Designing a minibinder against FlgB

The target was FlgB from a Planctomycetota bacterium, a protein of the rod in the flagellar basal body.

Target sequence: MNLRAELDPFARLLDLAATQHRVIASNIANASTPGWKRRELDFDAALRAALEGGDSSHPSVRIDEESPVGPDGNSVQLERELVDLSKNTLLYQTLVRSTLSKTSMLRAAILGRGGV

The site was a long helical surface combining nonpolar side chains with arginines and other polar groups. The binder was a 65-residue protein that met it with two helices.

Starting binder sequence: MKKKLSKKQKEDYKEIASFLKRILKTAKEFIQDWKKLGFDDLAESIENLIDEAEKVLEEISEELK

Modelled complex:
Amino acid sequence: MNLRAELDPFARLLDLAATQHRVIASNIANASTPGWKRRELDFDAALRAALEGGDSSHPSVRIDEESPVGPDGNSVQLERELVDLSKNTLLYQTLVRSTLSKTSMLRAAILGRGGV
Amino acid sequence: MKKKLSKKQKEDYKEIASFLKRILKTAKEFIQDWKKLGFDDLAESIENLIDEAEKVLEEISEELK
């Protein structure tokens, strides 16, 4: 049994959720910082890469050029960030729960239960 | 438990434990961020999952003895 092959998909998705969390938290922390431009992750592209196991599955963080820039040069929209944080937290919870279930199945297989 | 794990089984258990420890470290970082931002309910929901993961780590530790 190749544990890395079994766990790598979960690791990639958890790393994606962690990166998304850090981007959102940075935006929230800088919501009143003059000149701060909202950062974003191309989440759909990163998620597709993580699910397919692609070679460049590391997520790209870029400046959001679509959000309006306020008078202070800041483009963070706090309510949007809070919604995104809640969504990403739910994703992270789901991934952790699924990972715990996976590790339970792997432990049973390691002991020979149902597979030996 | 009196089951004797093979060398391979012990190494597999250690790999699972290492993976879970990384998840716990990240989850604890998120909890600190959520508390700083005033999202205590979000932090609480993850703390329950952390408790589950820590119980699994304890079980693995007992199996490795």

All structures and outcomes here were computed, and nothing was measured. Each variant was made from, and compared with, the best design so far, called the working design. Edited residues belong to the binder, and the residues they touch belong to the target.

1. The first variant was Q9V+L49E+E59K. Q9 had hydrogen-bonded to the backbone of target I110, L49 had rested on Q93, V96 and R97, and E59 had formed a salt bridge with R107. The calculation disfavored it. E49 paired with target R97, but V9 lost the hydrogen bond and K59 scarcely reached R107. Those polar losses may have outweighed the new pairing.

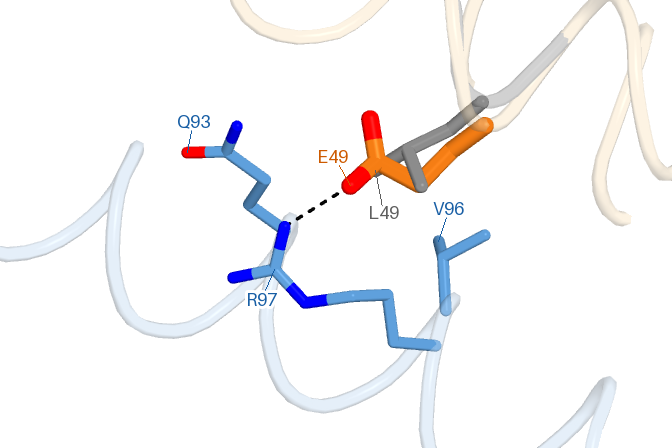
L49E beside target Q93, V96 and R97, with the old side chain gray, the new one orange and target residues blue. Only one of the repeated predictions is pictured each time, with dashes for its possible hydrogen bonds; some don't hold up in repeat predictions, and the text doesn't count them.

2. W34S+F39I changed a tryptophan that lay against target H21, L85 and T89, hydrogen-bonding to the last, and a phenylalanine on L82 and L85. Predicted binding was about the same. S34 hydrogen-bonded to H21, I39 kept L85, and binder F30 reached T89, perhaps compensating for the missing rings.

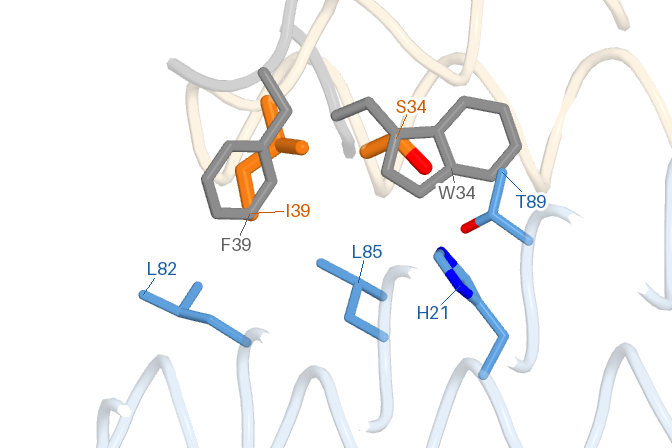
W34S and F39I with target H21, L82, L85 and T89.

3. In I23A+A27S+L49F, I23 had touched target L14, V96 and T99, A27 had met Y92, and L49 had covered Q93, V96 and R97. This was a poorer predicted binder. S27 added a hydrogen bond to Y92 and F49 lay on V96 and L100, but A23 gave up its nonpolar contacts, plausibly because a methyl group could not span that surface.

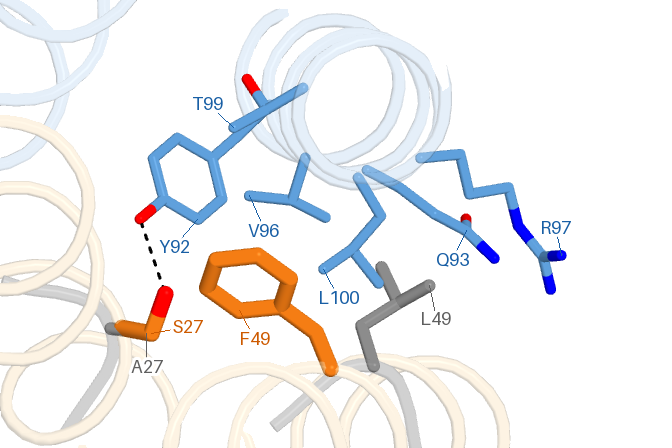
L49F and A27S with target Y92, Q93, V96, R97 and L100.

4. D33A+E59L replaced two acids, one hydrogen-bonded to target H21 and the other paired with R107. The edits were expected to reduce affinity greatly. Both new side chains only grazed those partners, and binder W34 lost its hydrogen bond to T89. Removing polar anchors from both ends of the site probably explained the drop.

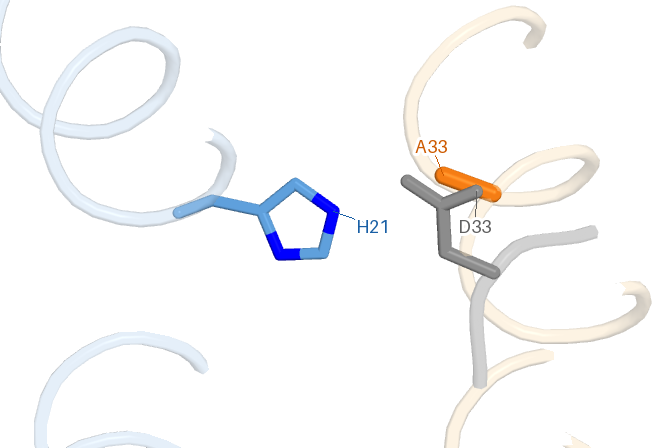
D33A next to target H21.

5. Next came E29V+L37F+S45P, where E29 had paired with target R22, L37 had touched I28, and S45 had hydrogen-bonded to Q93. The calculation showed no clear preference. V29 left the interface, P45 leaned on Q93, and F37 spread over A25, I28 and L85. Either the lost polar links mattered little or the added packing offset them.

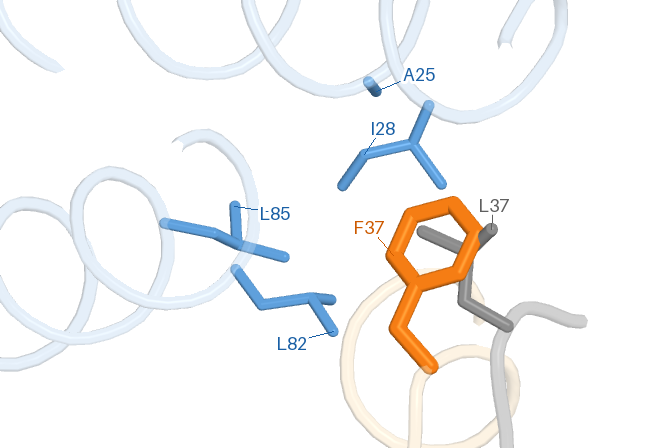
L37F among target A25, I28, L82 and L85.

6. T26M+F30L+E59Q altered T26, on target Y92; F30, on A18, H21 and Y92; and E59, the partner of R107. By the model, the variant was less likely to bind. M26 reached L14, D15 and A18 as well, and L30 kept the ring's partners, but Q59 offered R107 only a hydrogen bond. The missing charge was one possible cause.

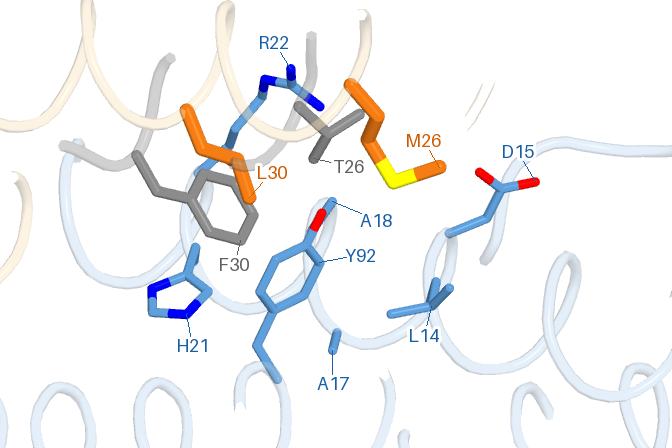
F30L and T26M with target L14, D15, A18, H21 and Y92.

7. I23G+F30H edited the isoleucine on target L14, V96 and T99 and the phenylalanine on A18, H21 and Y92. The pair was expected to reduce affinity. G23 made no lasting contact and H30 retained only A18, suggesting that the middle of the interface needed nonpolar bulk.

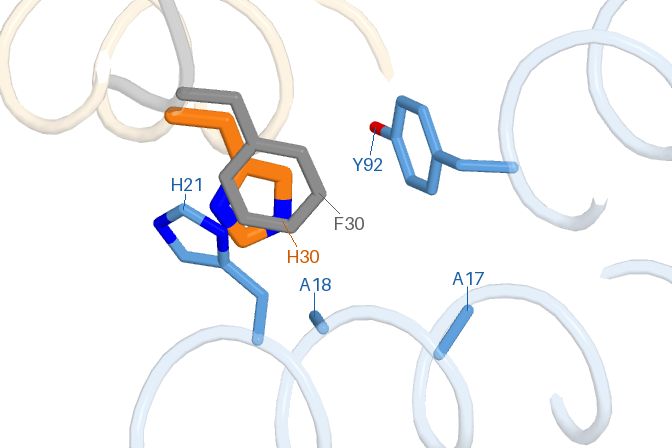
F30H near target A18, H21 and Y92.

8. Before Y13P+D33L+I60Q, Y13 had lain on target R107, I110 and L111, D33 had bonded to H21, and I60 had touched R107. The variant was about as likely to bind, by the model, though it sat in a shifted position. P13 lost contact, while L33 nestled against H21, A25 and L85 and Q60 hydrogen-bonded to T103 and S104. Gains and losses may have balanced.

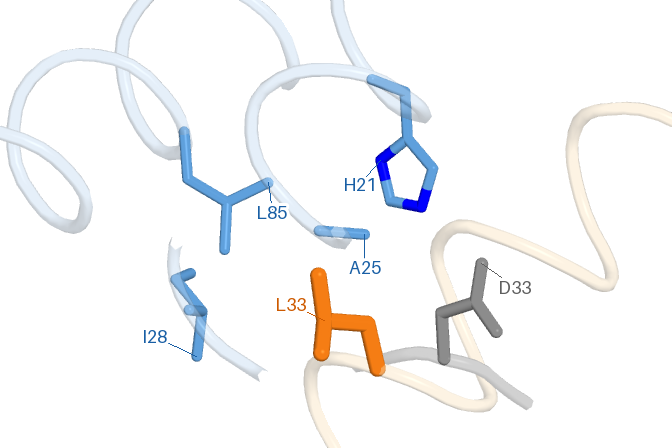
D33L with target H21, A25, I28 and L85.

9. I16N+L42Q put amides in place of I16, which had touched target L3 and T103, and L42, which had touched T89. The calculation strongly disfavored the change. The binder moved, N16 met L3 and L106, and binder Q9 let go of I110. Since Q42 still reached T89, the polar group at 16 was the likelier cause.

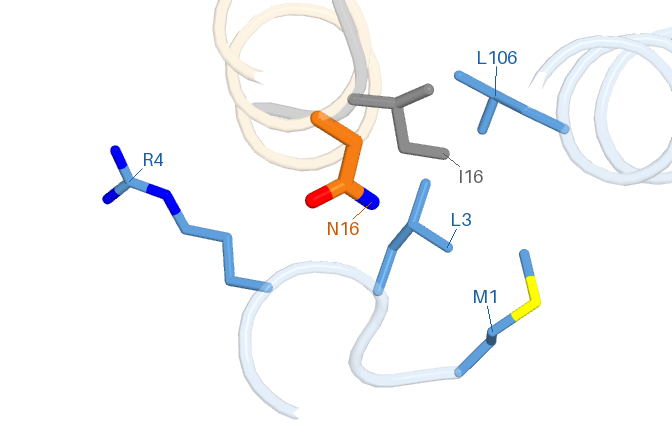
I16N with target L3, R4 and L106, the old binder laid onto the new pose.

10. L20Y+F30I changed a leucine that just brushed target L100 and T103, and the phenylalanine on A18, H21 and Y92. The result was a better predicted binder and became the working design. Y20 lay against L100 and T103 and hydrogen-bonded to T103, while I30 kept the old partners. Tyrosine probably filled underused space, although neither edit was tried alone.

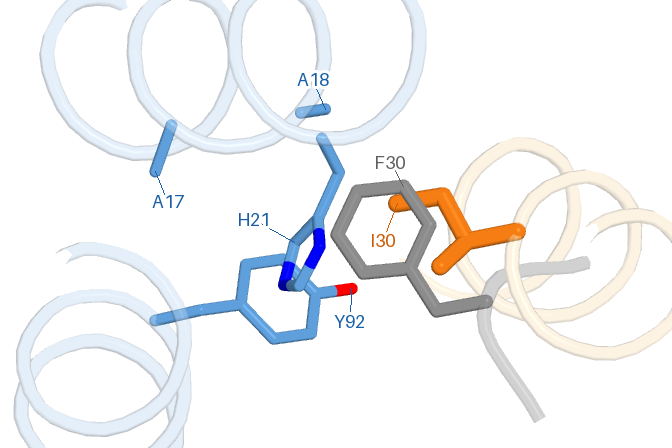
F30I beside target A18, H21 and Y92.

11. In K3Q+F19L+A27L, K3 had grazed target L111, F19 had covered L7, F10, A11, T99 and T103, and A27 now only skimmed Y92. These edits were expected to enhance affinity, and all were carried into the working design. Q3 had no stable partner, L19 kept L7 and A11, and L27 settled on Y92. Binder I23 regained V96 and T99, lost in the previous step, so redistributing bulk may have seated the helix better.

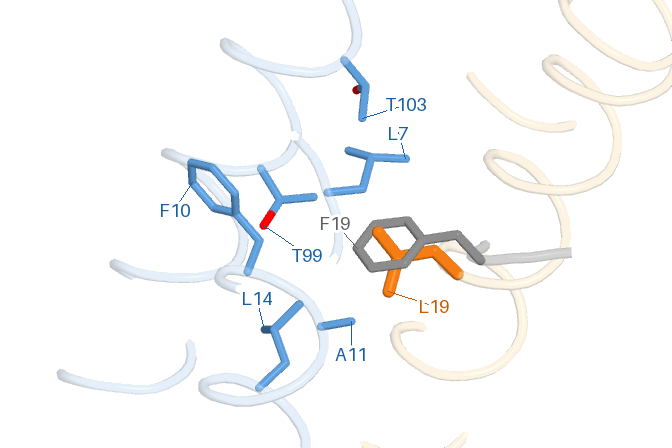
F19L with target L7, F10, A11, T99 and T103.

12. T26V+D33T replaced a threonine on target A18 and Y92 and the aspartate bonded to H21. Expected affinity hardly moved. V26 kept the same neighbors, and T33 preserved the hydrogen bond while adding L85. Neither the hydroxyl at 26 nor the charge at 33 appeared essential.

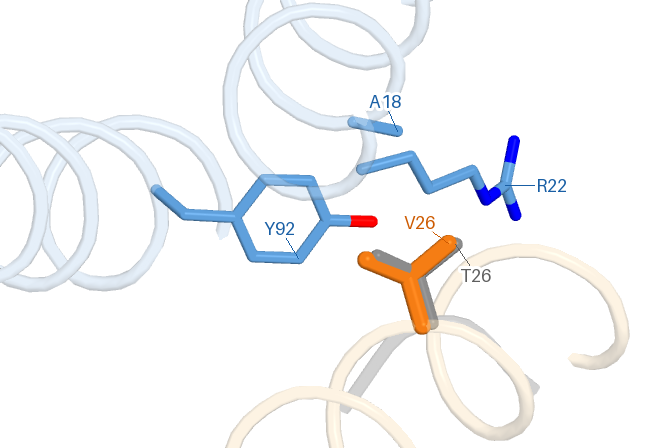
T26V near target A18, R22 and Y92.

13. K4I+E15I involved a loop lysine with no regular target contact and a glutamate that touched L3 and paired with R4. This was an equally good predicted binder, or nearly so. I4 stayed clear of the target and I15 rested on L3 and R4, so packing apparently could stand in for that salt bridge.

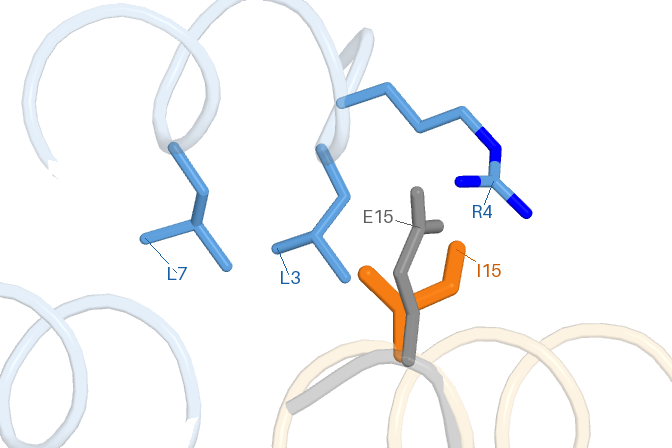
E15I with target L3, R4 and L7.

14. For L37M+S45D, the old residues were a leucine on target I28 and L82 and a serine hydrogen-bonded to Q93. The calculation neither favored nor disfavored the variant. M37 touched I28 and L85, while D45 barely reached Q93 and R97. Both positions again seemed tolerant.

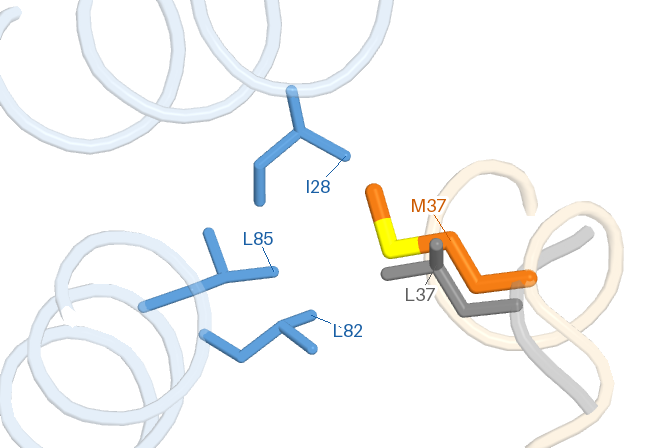
L37M beside target I28, L82 and L85.

15. Y20W+R22A+I23L changed the tyrosine on target L100 and T103, a binder arginine paired with D15, and the isoleucine on L14, V96 and T99. By the model, binding became far less likely. No reliable placement emerged, so contacts could not explain the result, though the edits removed a hydroxyl and a charge and reshaped the central packing.

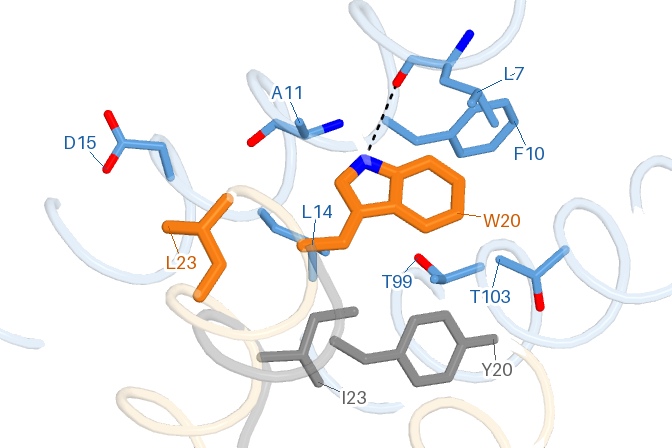
Y20W and I23L with target L7, L14, D15, T99 and T103.

16. In L19M+L49S+I60R, L19 had touched target L7 and A11, L49 had lain on Q93, V96 and R97, and I60 had met R107. The variant was a much poorer predicted binder. Its position on the target was too uncertain to read contacts from. On chemical grounds, serine could have left V96 uncovered, and arginine could have repelled R107.

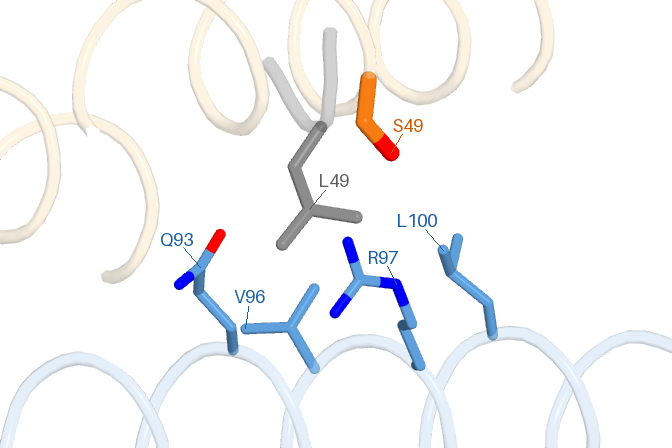
L49S with target Q93, V96, R97 and L100, the variant laid onto the earlier design's pose.

17. E15L+Y20G replaced the glutamate at target L3 and R4 and the tyrosine at L100 and T103. A large reduction in affinity was expected. L15 packed as isoleucine had in variant 13, whereas G20 lost touch with the target. That comparison pointed to position 20, where glycine may also have loosened the helix.

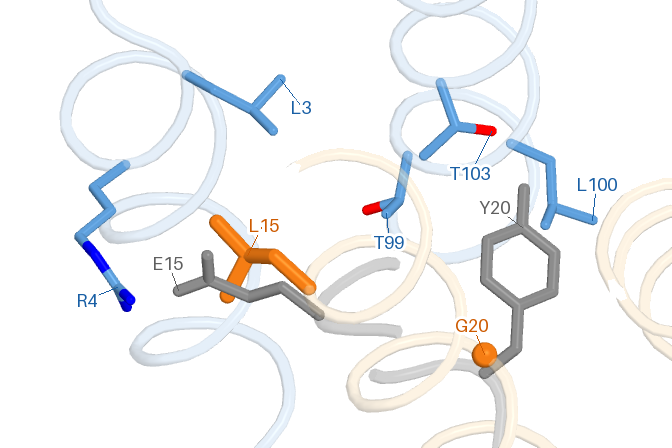
E15L and Y20G with target L3, R4, L100 and T103.

18. Y20R+E29D+E59R edited the same tyrosine and the glutamates paired with target R22 and R107. It was heavily disfavored by the calculation. R20 kept the tyrosine's contacts, hydrogen bond included, but D29 fell short of R22 and R59 put positive charge beside R107. Repulsion and the missing aromatic ring may both have contributed, despite a new salt bridge from binder E63 to R107.

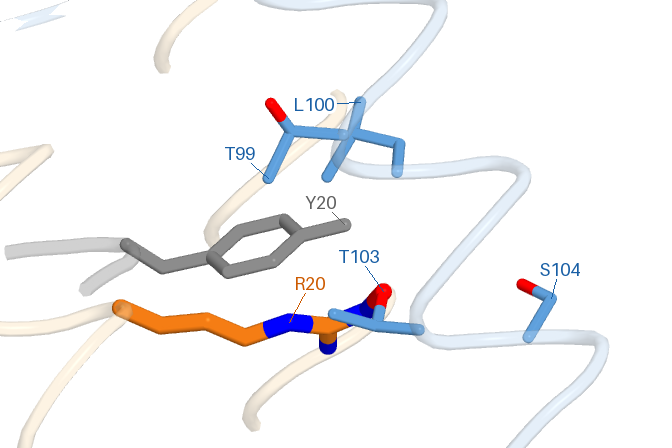
Y20R near target T99, L100, T103 and S104.

19. I23R+T26V changed the isoleucine on target L14, V96 and T99 and the threonine on A18 and Y92. This variant was much less likely to bind, by the model. R23 paired with D15 and left V96 and T99, V26 only brushed A18 and R22, and the binder shifted. Because T26V had been tolerated in variant 12, the charge at 23 was the probable cause.

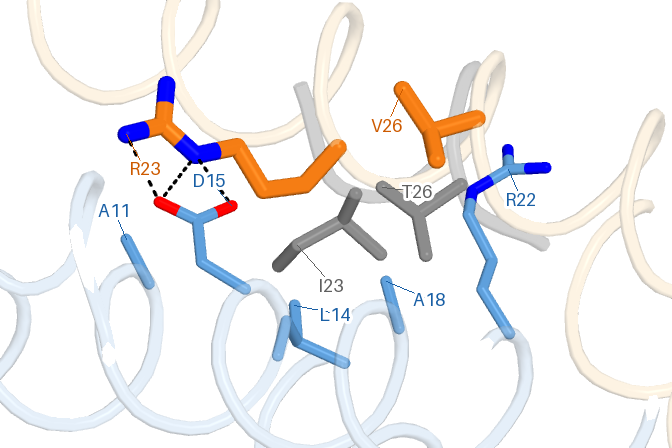
I23R and T26V with target L14, D15, A18 and R22, the old binder laid onto the new pose.

The best design overall was variant 11, carrying K3Q+F19L+L20Y+A27L+F30I. It was a far better predicted binder than the start, with a confidently modelled interface.

Final binder sequence: MKQKLSKKQKEDYKEIASLYKRILKTLKEIIQDWKKLGFDDLAESIENLIDEAEKVLEEISEELK

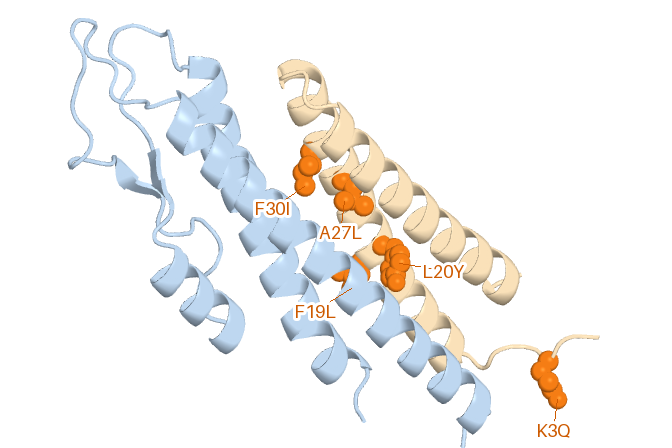
The whole final complex, with the target pale blue, the binder pale orange and side chains that differ from the start as orange spheres.

The predictions favored a nonpolar stripe along the binder's first helix: I16 on target L3 and T103, L19 on L7 and A11, I23 on L14, V96 and T99, and L27 and I30 on Y92. They also favored tyrosine at 20, covering target L100 and hydrogen-bonding to T103. On the second helix, they favored leucine at 49 over target V96 and an acid at 59 facing R107. Because edits came in groups, these assignments remained inferences.

Binder positions 15, 26, 34, 37, 39 and 45 accepted alternatives with little predicted change, as did 33 when it still engaged target H21. The changes to avoid, by the model, were shrinking or charging positions 20 and 23, making 16 polar, giving up the leucine at 49 or the acid at 59, and placing positive charge near target R107.